The target was a DUF2116 family Zn-ribbon domain-containing protein from Niabella.

Target sequence: MYAENQLNMPTPPSSPKKCLFCHKPVKGRSDKKFCDDYCRNNYNNAQKGNATNLIRNVNNALRKNRQLLSGHLKEGDKNIKIQRSKLQSAGFQFKYSTNQYRTKDGRTYFFCYDFGYLLLENEWVLVVRK

Starting minibinder: QSRREYIRELEREALELLYVIPFYVDMAGGNISRERIREIVVDVLRGNGITNIDESFLNEIVEALYRGASFEELRRAFRKLYFAIALQ

A model of the two together, with the target as the first chain:
């Protein structure tokens, strides 16, 4: 992904060339993209930082999803039914799960680690645990 | 009449057990024994506040799960359990 971003950049202006990080004019060879190692390193670190942020955001969403499911299903209980709108208003994100489990009767449970859910009729959500 | 209403209410509240019990049995694996199925059924029923379980109805549910019975067959077996609970 980061390499593709550089492939999609426009052709640099004929003169003066500008640094990809600080945007100041760059002197030297026509293929020079950065003022110095400082600018190059910071540009590369920012690109790596974007990927790290995306991974962290998904992991945080999964962690929050698990917390919301486990908060409704108390220790000792095997299941509970809760309205979809209640989960959604609390910040649950149905698009994120770690895995799916399909039972032999064709029902698909979505899991956020050790807690899972099944979508039922009338916007009920059945919460279970492994 | 009021008994019929109570049974309908109980059945509605226990409908999720028709999803939960087969889920936990399925997760336990394909070589599951009747004894393990029984443990799972009892554990789920107890977790849902059902502690006085008539053995004959419990055995019927365990056998249905062991055979891989249809959802409708399981529903009928659970309905007998609901009746037994309502008569307590």
């Amino acid at each position: 992904m980061y390499a593709e971003n550089q492939l999609n950049m426009p052709t640099p202006p004929s003169s003066p060339k500008k640094c990809l990080f600080c945007h100041k004019p760059v002197k030297g060879r026509s293929d020079k993209k950065f003022c110095d190692d400082y600018c190059r390193n910071n540009y590369n670190n920012a690109q790596k930082g974007n990927a790290t942020n995306l991974i962290r955001n998904v992991n945080n969403a999964l962690r929050k999803n698990r917390q919301l499911l486990s908060g409704h299903l108390k220790e000792g209980d095997k299941n509970i039914k809760i309205q979809r709108s209640k989960l959604q208003s609390a910040g649950f994100q149905f698009k994120y799960s770690t895995n799916q489990y399909r039972t032999k009767d064709g029902r698909t449970y979505f899991f956020c680690y050790d807690f899972g859910y099944l979508l039922l009729e009338n916007e009920w959500v059945l919460v279970v645990r492994k | 009449q009021s008994r019929r209403e109570y049974i309908r209410e109980l059945e509605r509240e226990a409908l999720e057990l028709l999803y939960v019990i087969p889920f936990y049995v399925d997760m336990a694996g394909g070589n599951i024994s009747r004894e393990r199925i029984r443990e799972i059924v009892v554990d789920v029923l107890r977790g849902n506040g059902i502690t006085n379980i008539d053995e004959s109805f419990l055995n019927e549910i365990v056998e249905a799960l062991y055979r891989g019975a249809s959802f409708e067959e399981l529903r009928r077996a659970f309905r007998k359990l609901y009746f037994a609970i309502a008569l307590q």

All structures and outcomes here were computed predictions, and none was confirmed by experiment.

The first trial combined D26N and V44D. The binder's Asp26, on helix 1, hydrogen-bonded to the target's Tyr101 and Lys104 backbone and also touched Thr103. Val44, on helix 2, rested against target Lys78. The result was a large predicted loss, so the starting design remained the template. No reliable binding arrangement emerged. Putting a charge in place of a greasy contact may have hurt, but neither swap was tested alone.

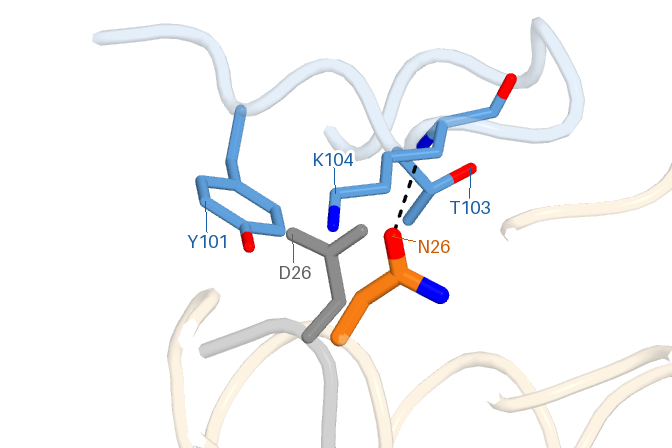
D26N beside the target's Tyr101, Thr103 and Lys104, with the old side chain gray, the new one orange and target residues blue. Each close-up shows one of several predicted models, with close polar atoms joined by dashes; only those that persist from model to model count as bonds in the text.

Next came F23L and M27I. Binder Phe23 lay against the target's Tyr101, Thr103, Tyr109, Phe111 and Val128, while Met27 contacted Tyr101 and Lys130. This variant was a far poorer predicted binder, with an uncertain placement. Leucine may have been too small for that aromatic-rich patch, though the swap at 27 could also have contributed.

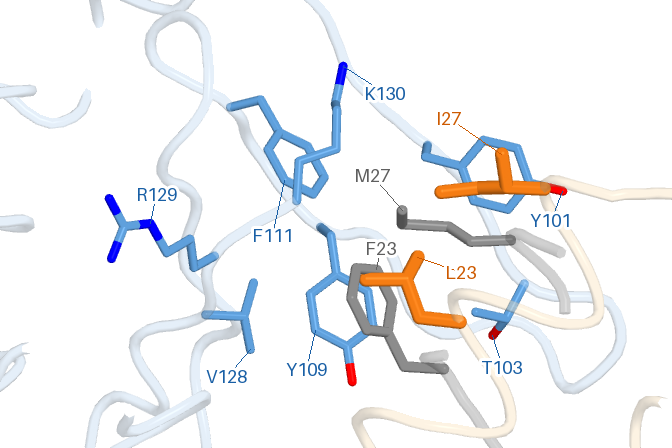
F23L and M27I with target residues including Tyr101, Tyr109, Phe111 and Val128.

V20A trimmed a binder valine that touched the target's Asn79 and Leu126. Predicted binding was essentially unchanged, and the template stayed. Ala20 reached only Asn79, while binder Tyr24 picked up target Val128 and Phe23 let go of Thr103. The Leu126 contact seemed dispensable in this setting.

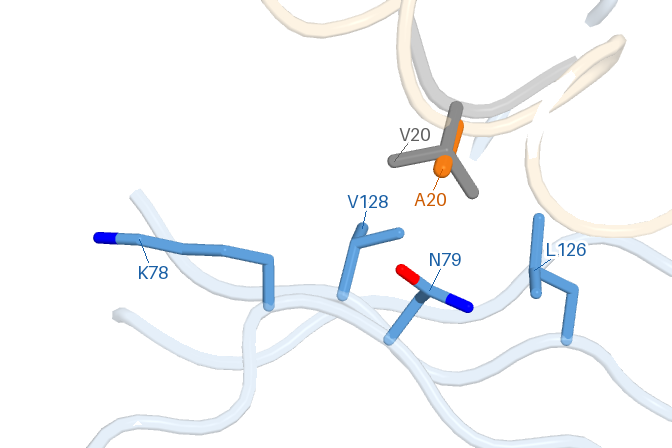
V20A near the target's Lys78, Asn79, Leu126 and Val128.

Y24R was paired with F71Y. The binder's Tyr24 leaned on target Lys78 and Arg129 and hydrogen-bonded to both backbones, whereas Phe71, on helix 4, only grazed Arg107. A large predicted loss followed, and the complex could not be modelled with confidence. An arginine between two positive target residues was a plausible cause, although the swaps were not separated.

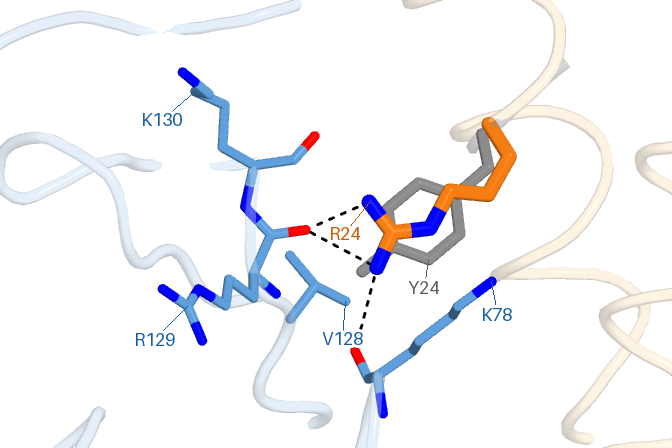
Y24R with the target's Lys78, Val128, Arg129 and Lys130.

D26E lengthened the binder acid that sat against the target's Tyr101, Thr103 and Lys104. It gave a predicted gain and became the template. Glu26 kept its side-chain hydrogen bonds to Tyr101 and the Lys104 backbone. The backbones of binder residues 26 and 27 no longer bonded to Tyr101, Met27 left Lys130, Phe23 left Thr103, and Tyr24 gained Val128. The extra reach perhaps let the helix settle more comfortably.

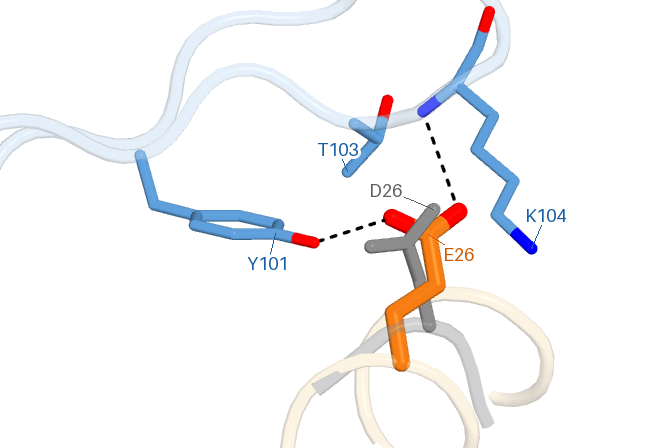
D26E against the target's Tyr101, Thr103 and Lys104.

The next trial made V44I and I85A. Binder Val44 touched target Lys78, and Ile85, on helix 4, had no lasting contact. The pair made a better predicted binder and was carried forward. Ile44 stayed on Lys78, and Ala85 remained clear of the target. Binder Glu16 traded a hydrogen bond to Asn79 for contact with Leu120, and Phe23 regained Thr103. Isoleucine may have covered the lysine's hydrocarbon stem better, but either swap could have been responsible.

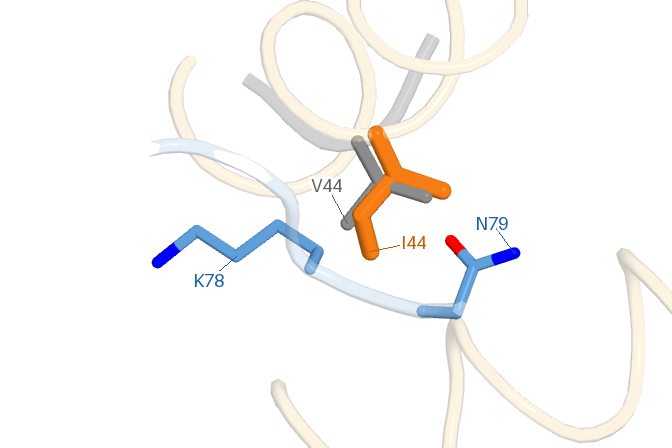
V44I near the target's Lys78 and Asn79.

E26P and F71V altered the binder glutamate bonded to target Tyr101 and Lys104, and a phenylalanine that now rested on target Asp105. The predicted loss was large, leaving no dependable model of the complex. Proline cannot make those side-chain hydrogen bonds and tends to disturb helices, while valine offers less surface, so both swaps were suspects.

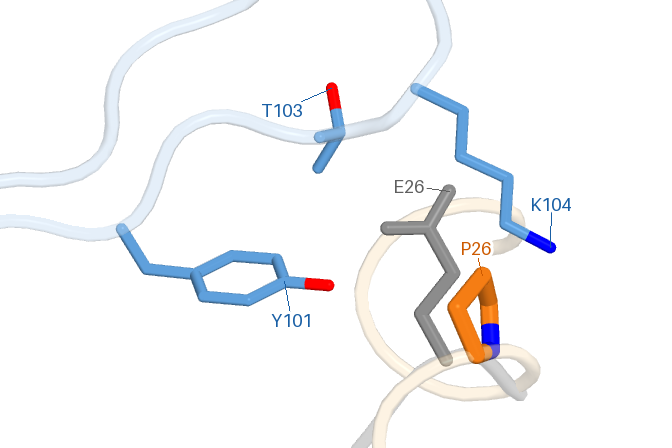
E26P laid onto the earlier design's pose, with the target's Tyr101, Thr103 and Lys104.

L17F and M27F introduced two rings into helix 1. Binder Leu17 had only brushed target Asn79, and Met27 lay on Tyr101. Together they produced a much poorer predicted binder that found no convincing position. Rigid rings may have crowded the interface or the binder's own fold.

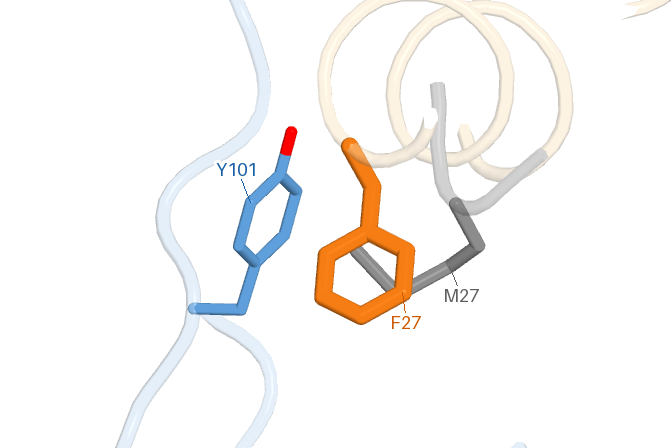
M27F laid onto the earlier design's pose, beside the target's Tyr101.

F23K changed only the binder ring nestled among the target's Tyr101, Thr103, Tyr109, Phe111 and Val128. That swap caused a large predicted loss, and the binding mode became uncertain. Lysine probably failed to supply the broad hydrophobic face this patch favored, and burying its charge would have added a cost.

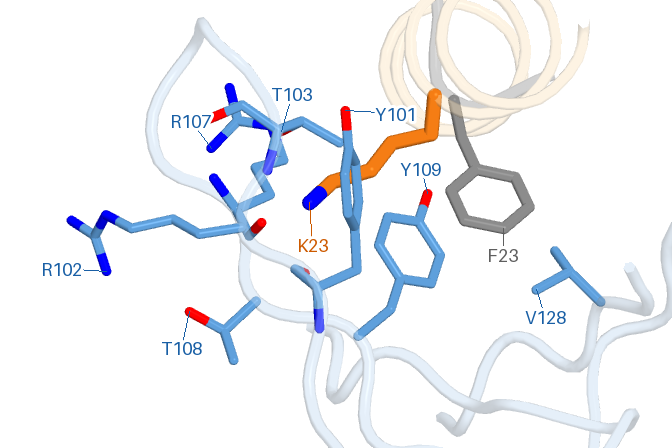
F23K laid onto the earlier design's pose, with target residues including Tyr101, Thr103, Tyr109 and Val128.

A86R replaced a binder alanine on helix 4 that had no persistent target contact. A predicted gain made this the new template. Arg86 formed no lasting contact either, so the interface offered no explanation.

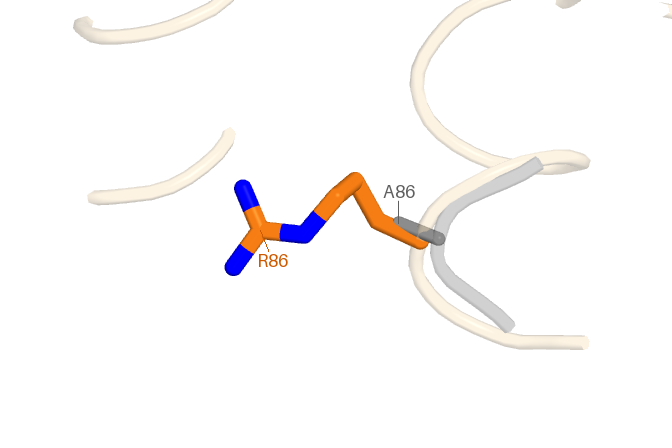
A86R, with no target residue close enough to be drawn.

R4E was then tried with V20A. Binder Arg4 had no regular partner on the target, while Val20 touched Asn79 and Leu126. The variant was a poorer predicted binder and was dropped. Ala20 again lost Leu126, Glu4 made no steady contact, and binder Asp43 came to touch target Lys78. Since V20A had been neutral earlier, R4E may have been the cause, but the template had also changed since then.

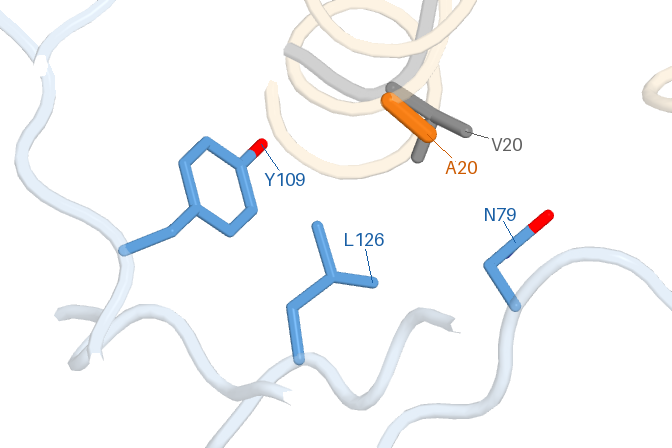
V20A with the target's Asn79, Tyr109 and Leu126.

F23V and N48Y changed the binder's ring on the target's Tyr101, Tyr109 and Phe111 patch, and a helix 2 asparagine hydrogen-bonded to target Asn79. The outcome was a large predicted loss without a trustworthy arrangement. Valine likely left the patch underfilled, consistent with the other swaps at 23, though tyrosine may also have disrupted the Asn79 contact.

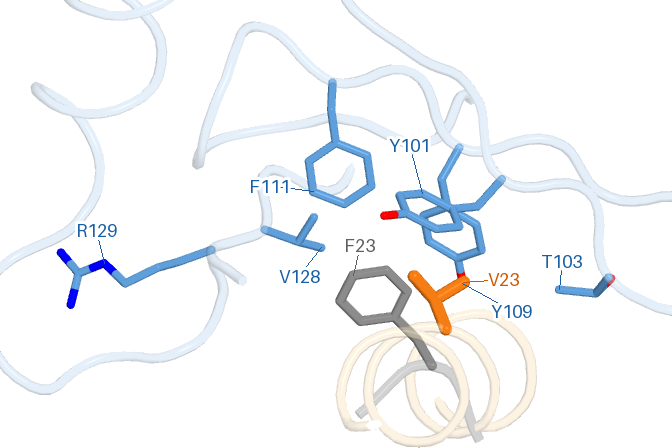
F23V with target residues including Tyr101, Tyr109, Phe111 and Val128.

P22I and D43E involved binder residues on helices 1 and 2, neither in steady contact with the target. This combination was a better predicted binder and took over as the template. Ile22 settled against target Thr103 and Asp105, while Glu43 touched Lys78 and formed a salt bridge with it. Added packing, or removal of a proline from the helix, could have helped, but the credit could not be divided.

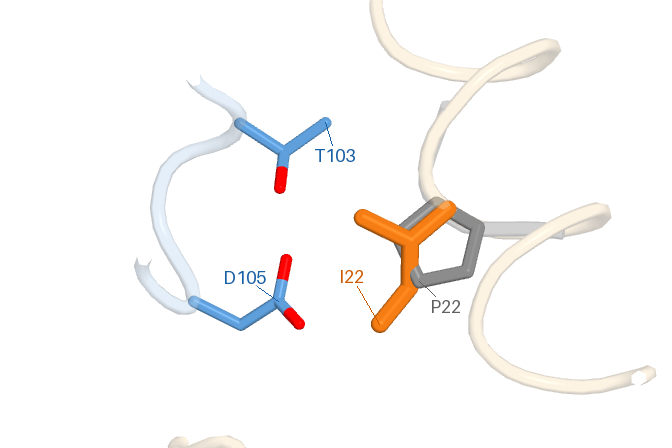
P22I beside the target's Thr103 and Asp105.

E26Q removed the charge from the binder glutamate that bonded to target Tyr101 and Lys104 and now sat near negatively charged Asp105. There was no clear predicted change, so Glu26 stayed. Gln26 kept those hydrogen bonds and added one to the target's Arg102 backbone, but stopped packing against Lys104. The binder backbone at 26 and 27 bonded to Tyr101 again. Reach and hydrogen bonding apparently mattered more here than charge.

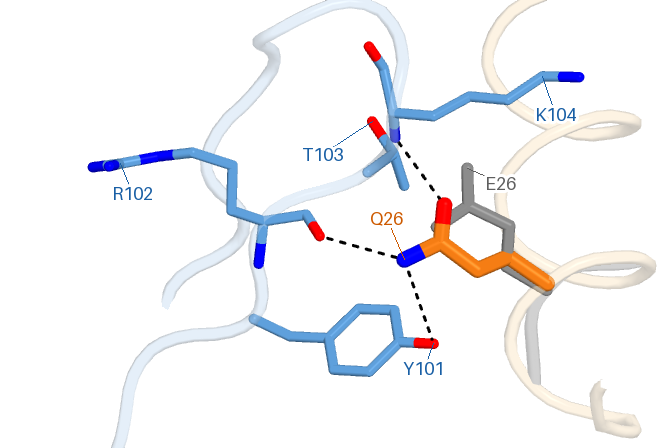
E26Q with the target's Tyr101, Arg102, Thr103 and Lys104.

F83L shrank a binder residue on helix 4 with no sustained target contact. Predicted binding held about level, and the template was retained. Leu83 also stayed off the target, which probably explained the indifference.

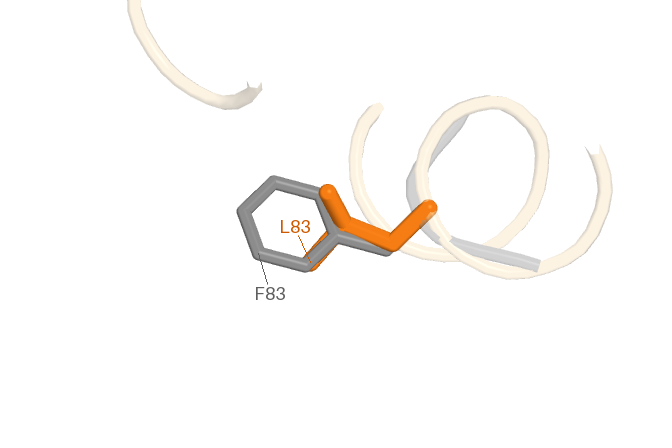
F83L, with no target residue near enough to be drawn.

M27L came with E43K. Binder Met27 rested on target Tyr101, and Glu43 formed the salt bridge to Lys78. The pair brought neither a predicted gain nor a loss and was not adopted. Leu27 touched target Lys130 instead, and Lys43 still lay against Lys78 without the bridge. That charge pair thus seemed nonessential, unless Leu27 compensated.

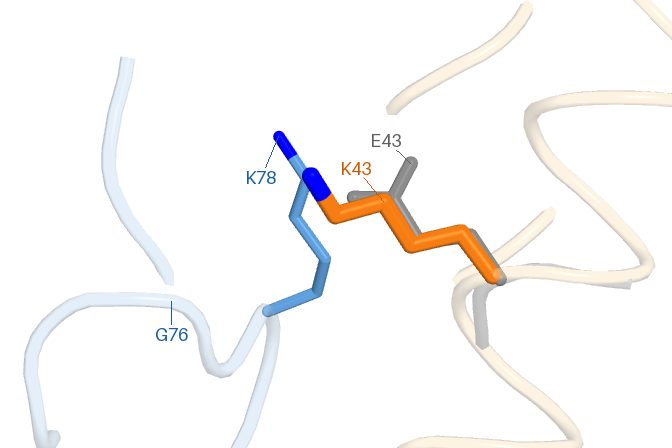
E43K near the target's Gly76 and Lys78.

E16K was combined with V20I. The binder's Glu16 formed a salt bridge with target Lys81 and touched Leu120, while Val20 contacted Asn79 and Leu126. A far poorer predicted binder resulted. Lys16 lay against Lys81 and Leu126, Ile20 kept valine's partners, and binder Glu13 took over the bridge. Binder Tyr24 lost Val128, and Asn48 lost its hydrogen bond to Asn79. Placing two lysines together was a likely problem, although the bulkier Ile20 could also have shifted the helix.

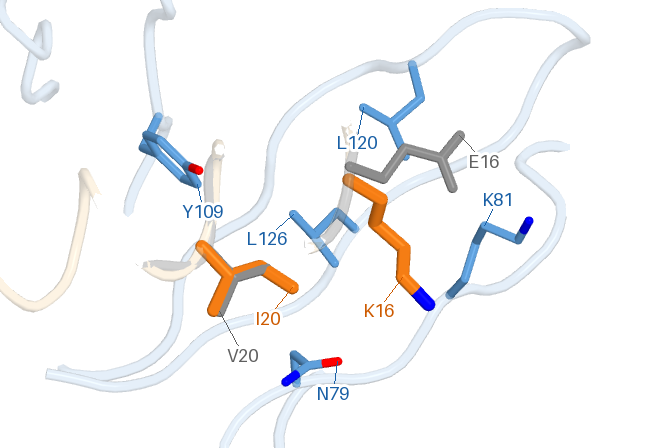
V20I and E16K with the target's Asn79, Lys81, Tyr109, Leu120 and Leu126.

The best design carried P22I, D26E, D43E, V44I, I85A and A86R. It was a far better predicted binder than the start, with a confidently modelled interface.

Final sequence: QSRREYIRELEREALELLYVIIFYVEMAGGNISRERIREIVVEILRGNGITNIDESFLNEIVEALYRGASFEELRRAFRKLYFAARLQ

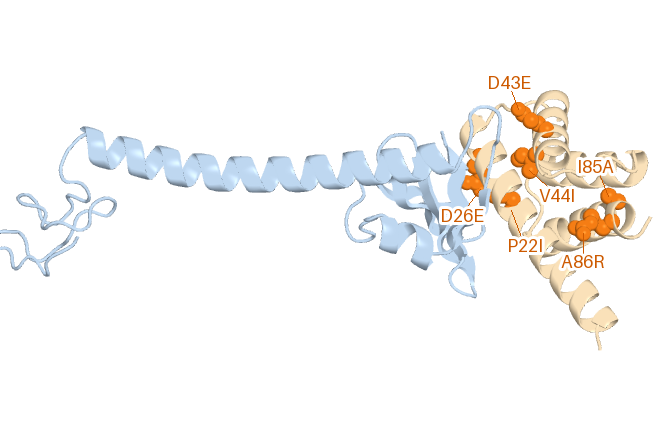
The final complex, with the target pale blue, the binder pale orange and side chains that differ from the start as orange spheres.

Overall, the predictions favored a helix laid across the target's strands, with binder Phe23 on the patch formed by Tyr101, Tyr109, Phe111 and Val128. Binder Tyr19, never swapped, covered target Arg107, Leu118 and Leu120, while Tyr24 bonded to the backbones of Lys78 and Arg129. Binder position 26 suited a long polar side chain, glutamate or glutamine, reaching target Tyr101 and Lys104. The best design also placed an acid at 16 facing target Lys81, isoleucine at 22 on Thr103 and Asp105, isoleucine at 44 on Lys78, and asparagine at 48 beside Asn79. Binder position 27 accepted methionine or leucine, and the charge at 43 seemed flexible.

The clearest thing to avoid was lysine at binder position 23. On the weaker evidence of paired swaps, the predictions also disfavored smaller aliphatic residues there, positive charges at 16 or 24, proline at 26, a ring at 27 or 48, and aspartate at 44.